Edits to a minibinder against a DUF4926 domain-containing protein

Target, from a Phycisphaerales bacterium: MLKEHDVVTAIVNVPAEGLLAGDVGAVVHCYPEGDVYEVDFLDEQGRHKCVATLTGQQVMRLNLVSLSA

Starting binder, 92 residues: SREENRELILRFMRLLEMEAEKAKEKKGKKFEVEVHFHEDEEDEEDEYVEIIIRHGGNEHYQEFDYEIIDFFSENEDVYENLVRNLLSLILQ

Here is the predicted structure of the unmutated complex.
């Protein structure tokens, strides 16, 4: 289950949004009735690409954790 | 299959190394990749691959389960897109 600010990658294409699998974004809203989220995707320069409403089955959470002393 | 999955991960590692070499030309940093295959005797679909990326004194963890790896095996251009985007998060 995803939370706001989780970083995710899309694992499906959504042509209507111009979204490609492998695009990376951040969760900006979690719908209260389950596994549906709004995700703000970025282009390769880190600029806004699109916002898509996706299920947890359509994204993969990226576990990029920096460890510092 | 496990052999196909292993080849996909090795290819992912090669793409990461290629992109890291571009970054090294500008910063002189190295990045290292470790891959750990986690098999689950109870349920093969619970198998996953843990990738540890070390760059600039930081460690980054990423897990790919079997379903994701299998998806990428049929969608090669997606795999390259993910590698590029993932590296932009890590190396910038």
């Amino acid at each position: 289950m995803l939370k706001e600010h989780d970083v995710v990658t899309a694992i499906v294409n959504v042509p209507a949004e111009g979204l490609l699998a492998g695009d990376v974004g951040a969760v900006v809203h979690c719908y209260p009735e389950g596994d549906v989220y709004e995700v703000d995707f970025l282009d390769e320069q880190g600029r806004h690409k699109c916002v898509a409403t996706l299920t947890g089955q359509q994204v993969m959470r990226l576990n990029l954790v920096s460890l510092s002393a | 299959s496990r052999e196909e999955n292993r080849e996909l991960i090795l290819r992912f590692m090669r793409l990461l190394e290629m992109e890291a070499e571009k970054a090294k030309e500008k910063k002189g940093k190295k990045f290292e990749v470790e891959v750990h295959f986690h098999e689950d005797e109870e349920d093969e679909e619970d198998e996953y691959v843990e990738i540890i990326i070390r760059h600039g004194g930081n460690e980054h963890y990423q897990e790919f389960d079997y379903e994701i790896i299998d998806f990428f095996s049929e969608n090669e251009d997606v795999y390259e897109n993910l590698v590029r985007n993932l590296l932009s998060l890590i190396l910038q």

The site combines a target strand, Leu64 to Ser68, with a largely nonpolar patch including Thr9, Ile11, Val24, Met60 and Leu62. The binder's third strand lies near the former, its second helix meets target Ile11 and Met60, and its third helix runs from target Ala21 to Leu64. All verdicts on binding derive from a predicted interface score, and the structures too are computed, not measured.

Trial 1 changes binder His60 to Glu, Tyr61 to Asn and Asn85 to Phe, and scores below the starting design. Tyr61 had rested on target Leu67, while Asn85 hydrogen-bonded to the target's Gly22 backbone. The model cannot place the variant reliably, and no single edit can be blamed.

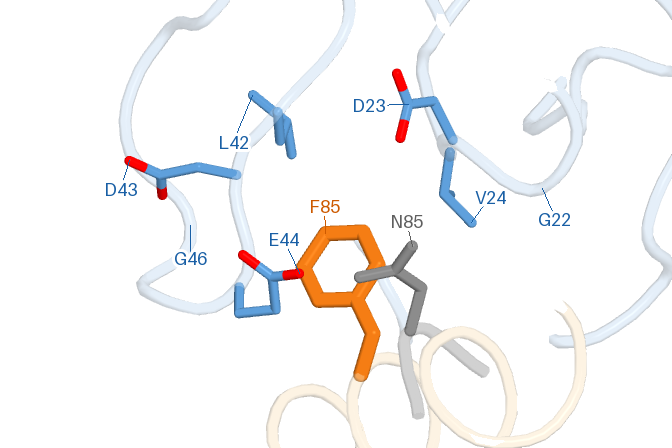
Asn85 to Phe near target Gly22, Asp23 and Val24, with the old side chain gray, the new one orange and target residues blue. Each close-up shows one of several predicted models, with close polar atoms joined by dashes; the text follows the consensus of the predictions, so the two can differ.

Trial 2, Phe64 to Tyr, makes binding less likely by the model. The binder's phenylalanine lay against target Met60, and with tyrosine the binding position becomes uncertain. The added hydroxyl may suit these nonpolar surroundings poorly.

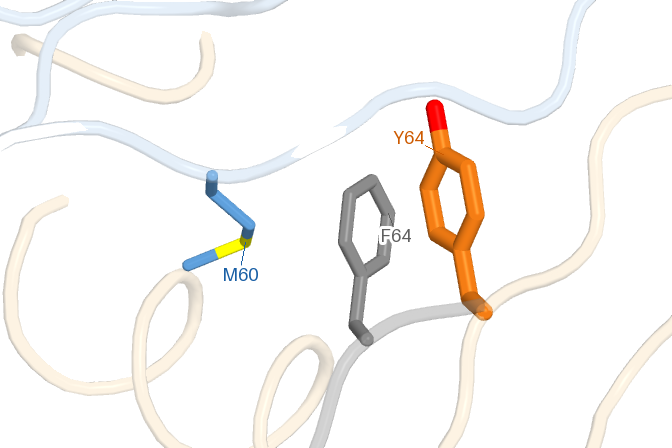
Phe64 to Tyr beside target Met60.

Trial 3, Leu89 to Trp, scores about level with the start and is not kept. Leucine contacted target Val24, and the larger ring also reaches target Val7, Gly25, Ala26 and Leu42. There is apparently room here, but filling it earns little.

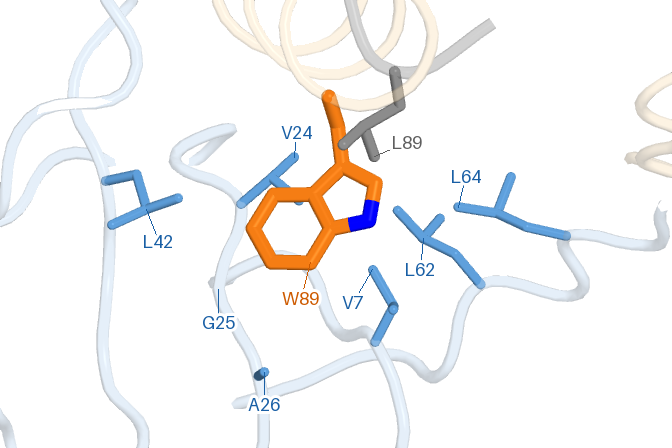
Leu89 to Trp among target Val7, Val24, Ala26 and Leu42.

Trial 4 takes Leu82 to Arg, and the score falls. Leucine in the binder's third helix sat against target Thr9, whereas arginine yields no dependable complex. Burying a long, charged side chain there is probably costly.

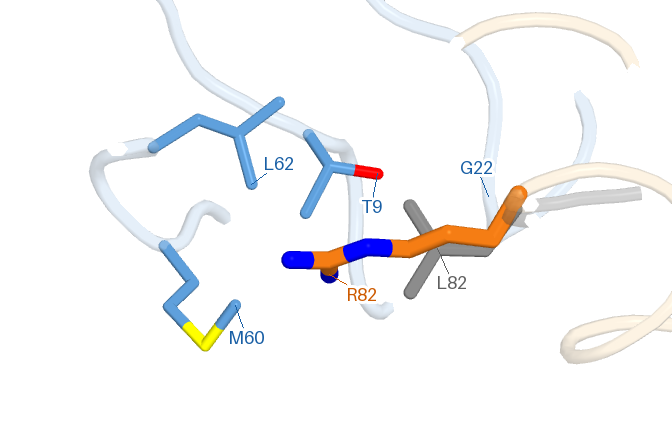
Leu82 to Arg near target Thr9, Met60 and Leu62.

Trial 5, Gln62 to Val, scores above the start and becomes the working design. Glutamine contacted target Leu62 and hydrogen-bonded to the target's Asn63 backbone, while valine only grazes the target. However, binder Gly57 and Glu59 now form backbone hydrogen bonds with target Ala69 and Leu67, and binder His60 bonds to target Ser66. Valine favors strand geometry and may help the two strands pair.

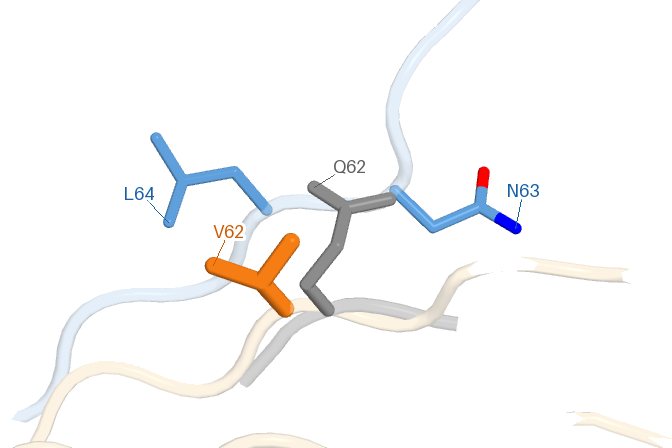
Gln62 to Val near target Asn63 and Leu64, with the old binder laid onto the new pose.

Trial 6, Asn58 to Met, is more likely to bind by the model and is carried forward. Asparagine hardly reached the target, but methionine lies along its Ser66, Leu67 and Ser68. Elsewhere, binder Leu82 gains target Leu62 and binder Glu67 loses target Met60. A larger, less polar side chain plausibly covers the end of the paired strands better.

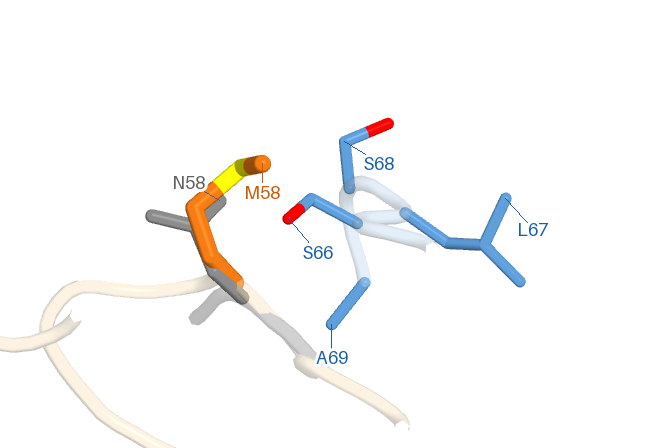
Asn58 to Met along target Ser66 to Ala69.

Trial 7, Met58 to Tyr, leaves the score essentially unchanged, so methionine stays. Of methionine's target partners, the ring retains only Ser68, suggesting that some bulk here matters more than the exact contacts.

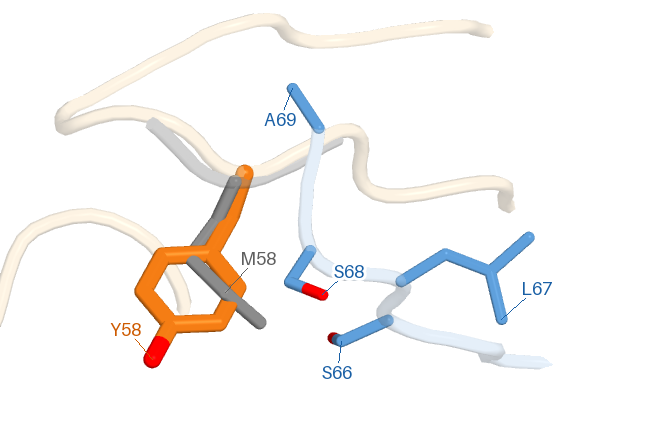
Met58 to Tyr along target Ser66 to Ala69.

Trial 8, Asn85 to Gly, roughly ties with the working design and is set aside. The hydrogen bond to target Gly22 disappears, as does most contact with target Val24, while binder Leu89 picks up target Val7. Asparagine seems dispensable despite its well-placed amide.

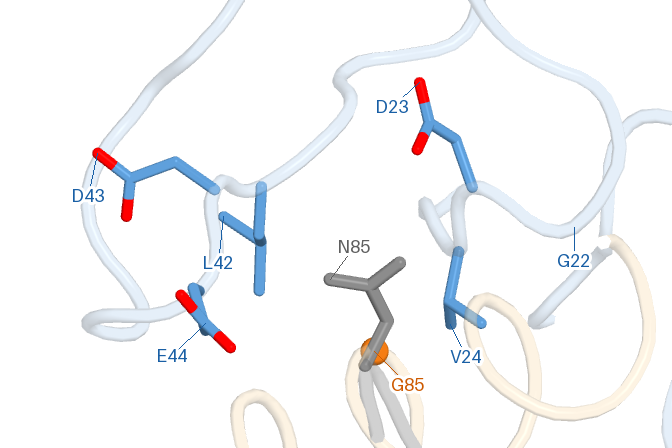
Asn85 to Gly opposite target Gly22 and Val24.

Trial 9 combines Tyr61 to Ile, Phe64 to Ile and Glu67 to Asn, and scores below the working design. Binder position 61 keeps its backbone bond to target Val65, and position 67 remains marginal. Ile64 lacks the phenylalanine's contact with target Leu62, which binder Leu82 also loses. That lost packing is a plausible cause, though the edits are not separated.

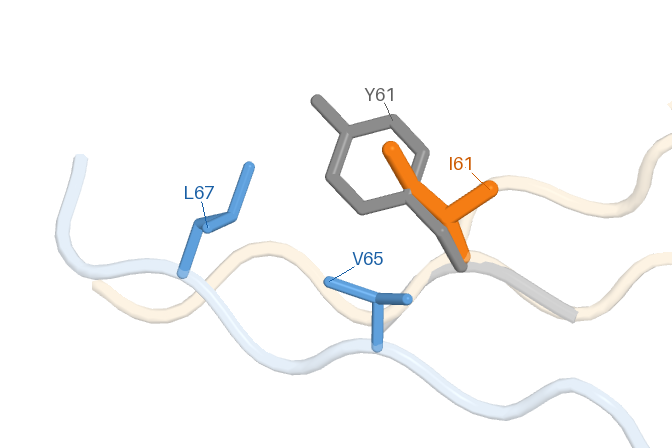
Tyr61 to Ile near target Val65 and Leu67.

Trial 10 combines Tyr61 to Ile, Leu82 to Met and Leu89 to Val, and scores above the working design, replacing it. Ile61 preserves the backbone bond to target Val65, Met82 meets target Thr9, Gly22 and Leu62 just as leucine did, and Val89 merely brushes target Leu42. The contacts neither explain the gain nor single out an edit.

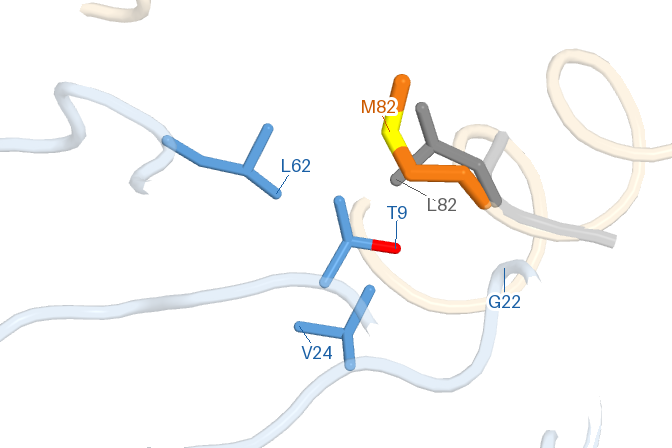
Leu82 to Met among target Thr9, Gly22, Val24 and Leu62.

Trial 11, Ile68 to Gln, is about as likely to bind by the model and is not adopted. Glutamine keeps isoleucine's contact with target Met60 and adds a hydrogen bond to the target's Arg61 backbone. The bond may only repay the cost of partly burying an amide.

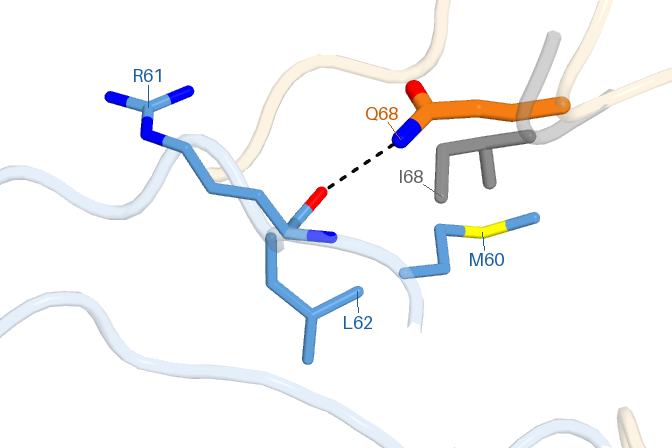
Ile68 to Gln beside target Met60 and Arg61.

Trial 12, Phe71 to Trp, scores far below the working design. Both rings lie on target Ile11 and Met60, and binder Asn85 even gains a hydrogen bond to target Asp23. The contacts do not account for the drop, though the larger ring may fit awkwardly.

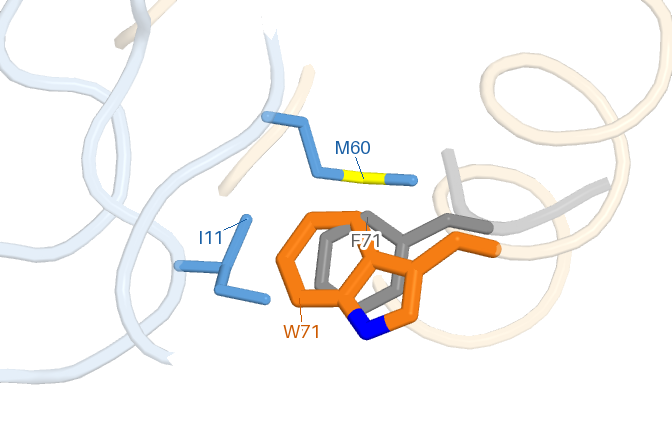
Phe71 to Trp against target Ile11 and Met60.

Trial 13 changes Asp65 to Gln, Asn81 to Thr and Met82 to Gln, and the model finds binding much less likely. No convincing complex emerges. Asp65 had been peripheral, but Asn81 hydrogen-bonded to the target's Ala21 backbone and Met82 reached target Leu62. Shortening position 81 or making position 82 polar could each be responsible.

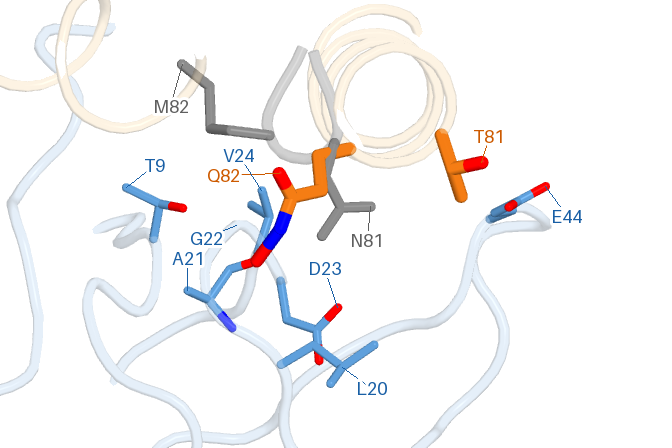
Met82 to Gln and Asn81 to Thr near target Thr9, Ala21 and Gly22.

Trial 14, Ser88 to Leu, barely moves the score, and serine is retained. Leucine still contacts target Glu44 but cannot make serine's hydrogen bond to its backbone, so that bond appears to contribute little.

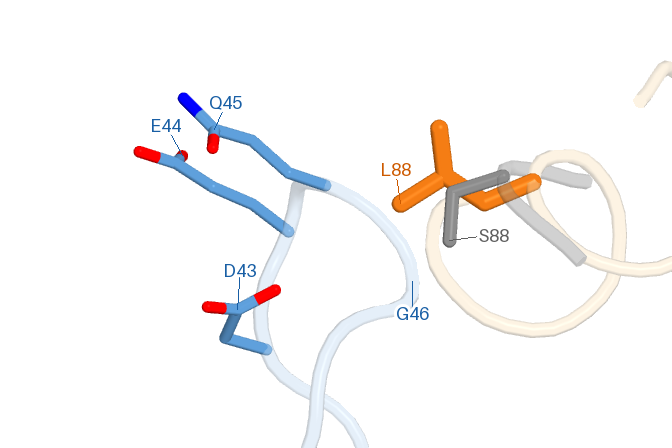
Ser88 to Leu beside the target loop carrying Glu44.

Trial 15, Ile90 to Ala, lowers the score sharply. Isoleucine rested on target Leu64, whereas alanine makes no lasting contact. Binder Val62 now meets that leucine, but apparently cannot make up for the missing hydrophobic bulk.

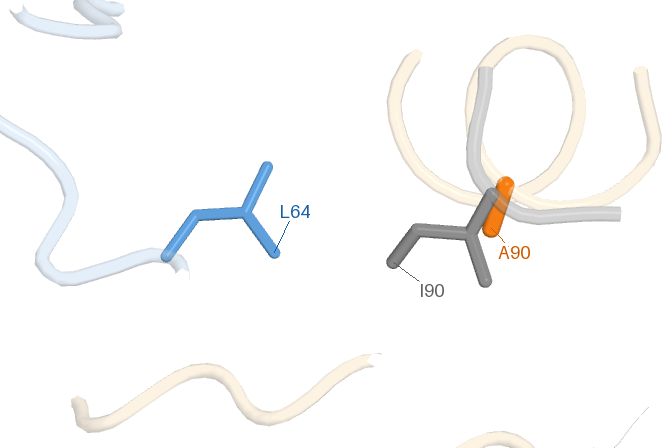
Ile90 to Ala opposite target Leu64.

Trial 16, Ile61 to Arg, scores on a par with the working design, which stands. Both residues hydrogen-bond to target Val65 through the backbone, which probably explains why such different side chains serve equally.

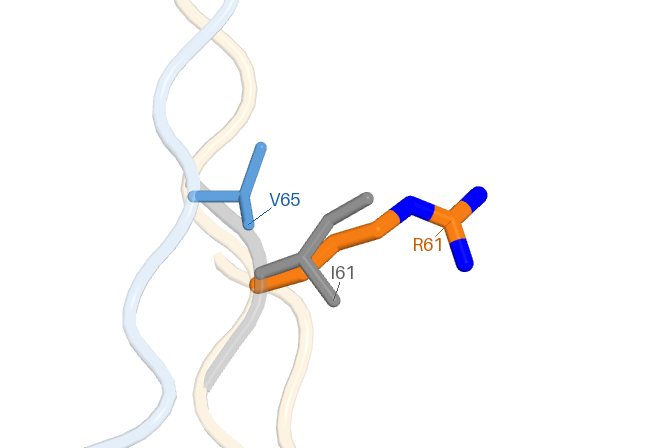
Ile61 to Arg beside target Val65.

Trial 17, Met82 to Ile, is far less likely to bind by the model. Isoleucine keeps target Thr9 and Gly22 but loses target Leu62. Since leucine and methionine can both reach that residue, hydrophobicity alone seems insufficient: branching next to the backbone may spoil the fit, and is also less favorable in a helix.

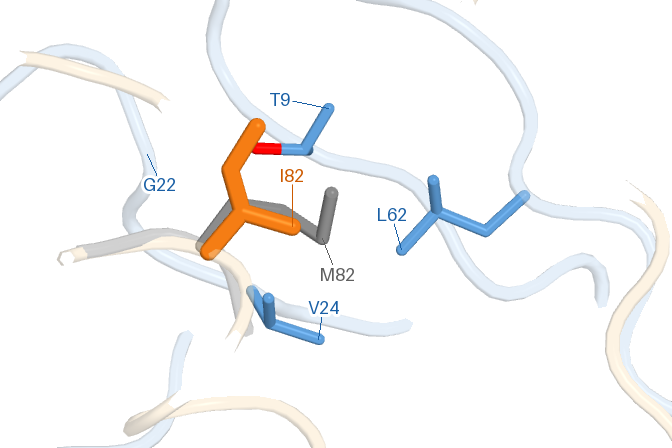
Met82 to Ile among target Thr9, Gly22 and Leu62.

The best design overall comes from trial 10 and carries Asn58 to Met, Tyr61 to Ile, Gln62 to Val, Leu82 to Met and Leu89 to Val. It scores far above the start, with a confidently predicted interface.

Final binder: SREENRELILRFMRLLEMEAEKAKEKKGKKFEVEVHFHEDEEDEEDEYVEIIIRHGGMEHIVEFDYEIIDFFSENEDVYENMVRNLLSVILQ

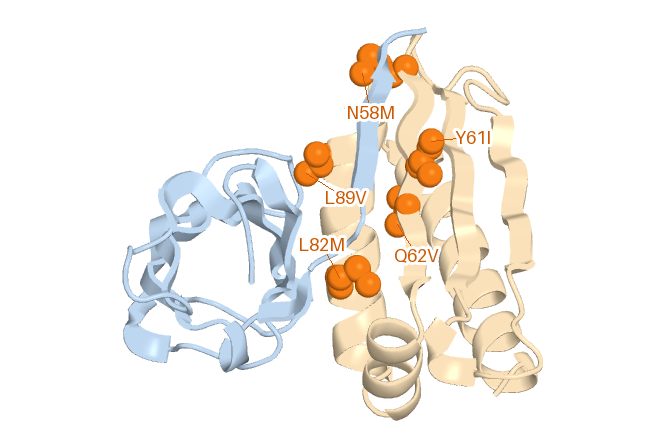
The final complex, with the target pale blue, the binder pale orange and side chains that differ from the start as orange spheres.

The predictions favor a binder that pairs its strand with the target's, through backbone bonds from binder positions 57, 59, 61 and 63 to target Ala69, Leu67, Val65 and Asn63. Valine at binder position 62 and methionine or tyrosine at 58 suit this arrangement, while 61 accepts isoleucine or arginine.

They also favor closely fitted nonpolar side chains on the binder: methionine or leucine at 82 against target Thr9 and Leu62, isoleucine at 90 on target Leu64, phenylalanine at 71 on target Ile11 and Met60, and phenylalanine at 64. Binder Asn81 and the salt bridge from binder Arg84 to target Glu44 persist but are not tested alone. Binder positions 68, 85, 88 and 89 tolerate the single edits tried, and extra contacts there bring no predicted gain. The substitutions to avoid, by the model, are arginine or isoleucine at 82, alanine at 90, tryptophan at 71 and tyrosine at 64.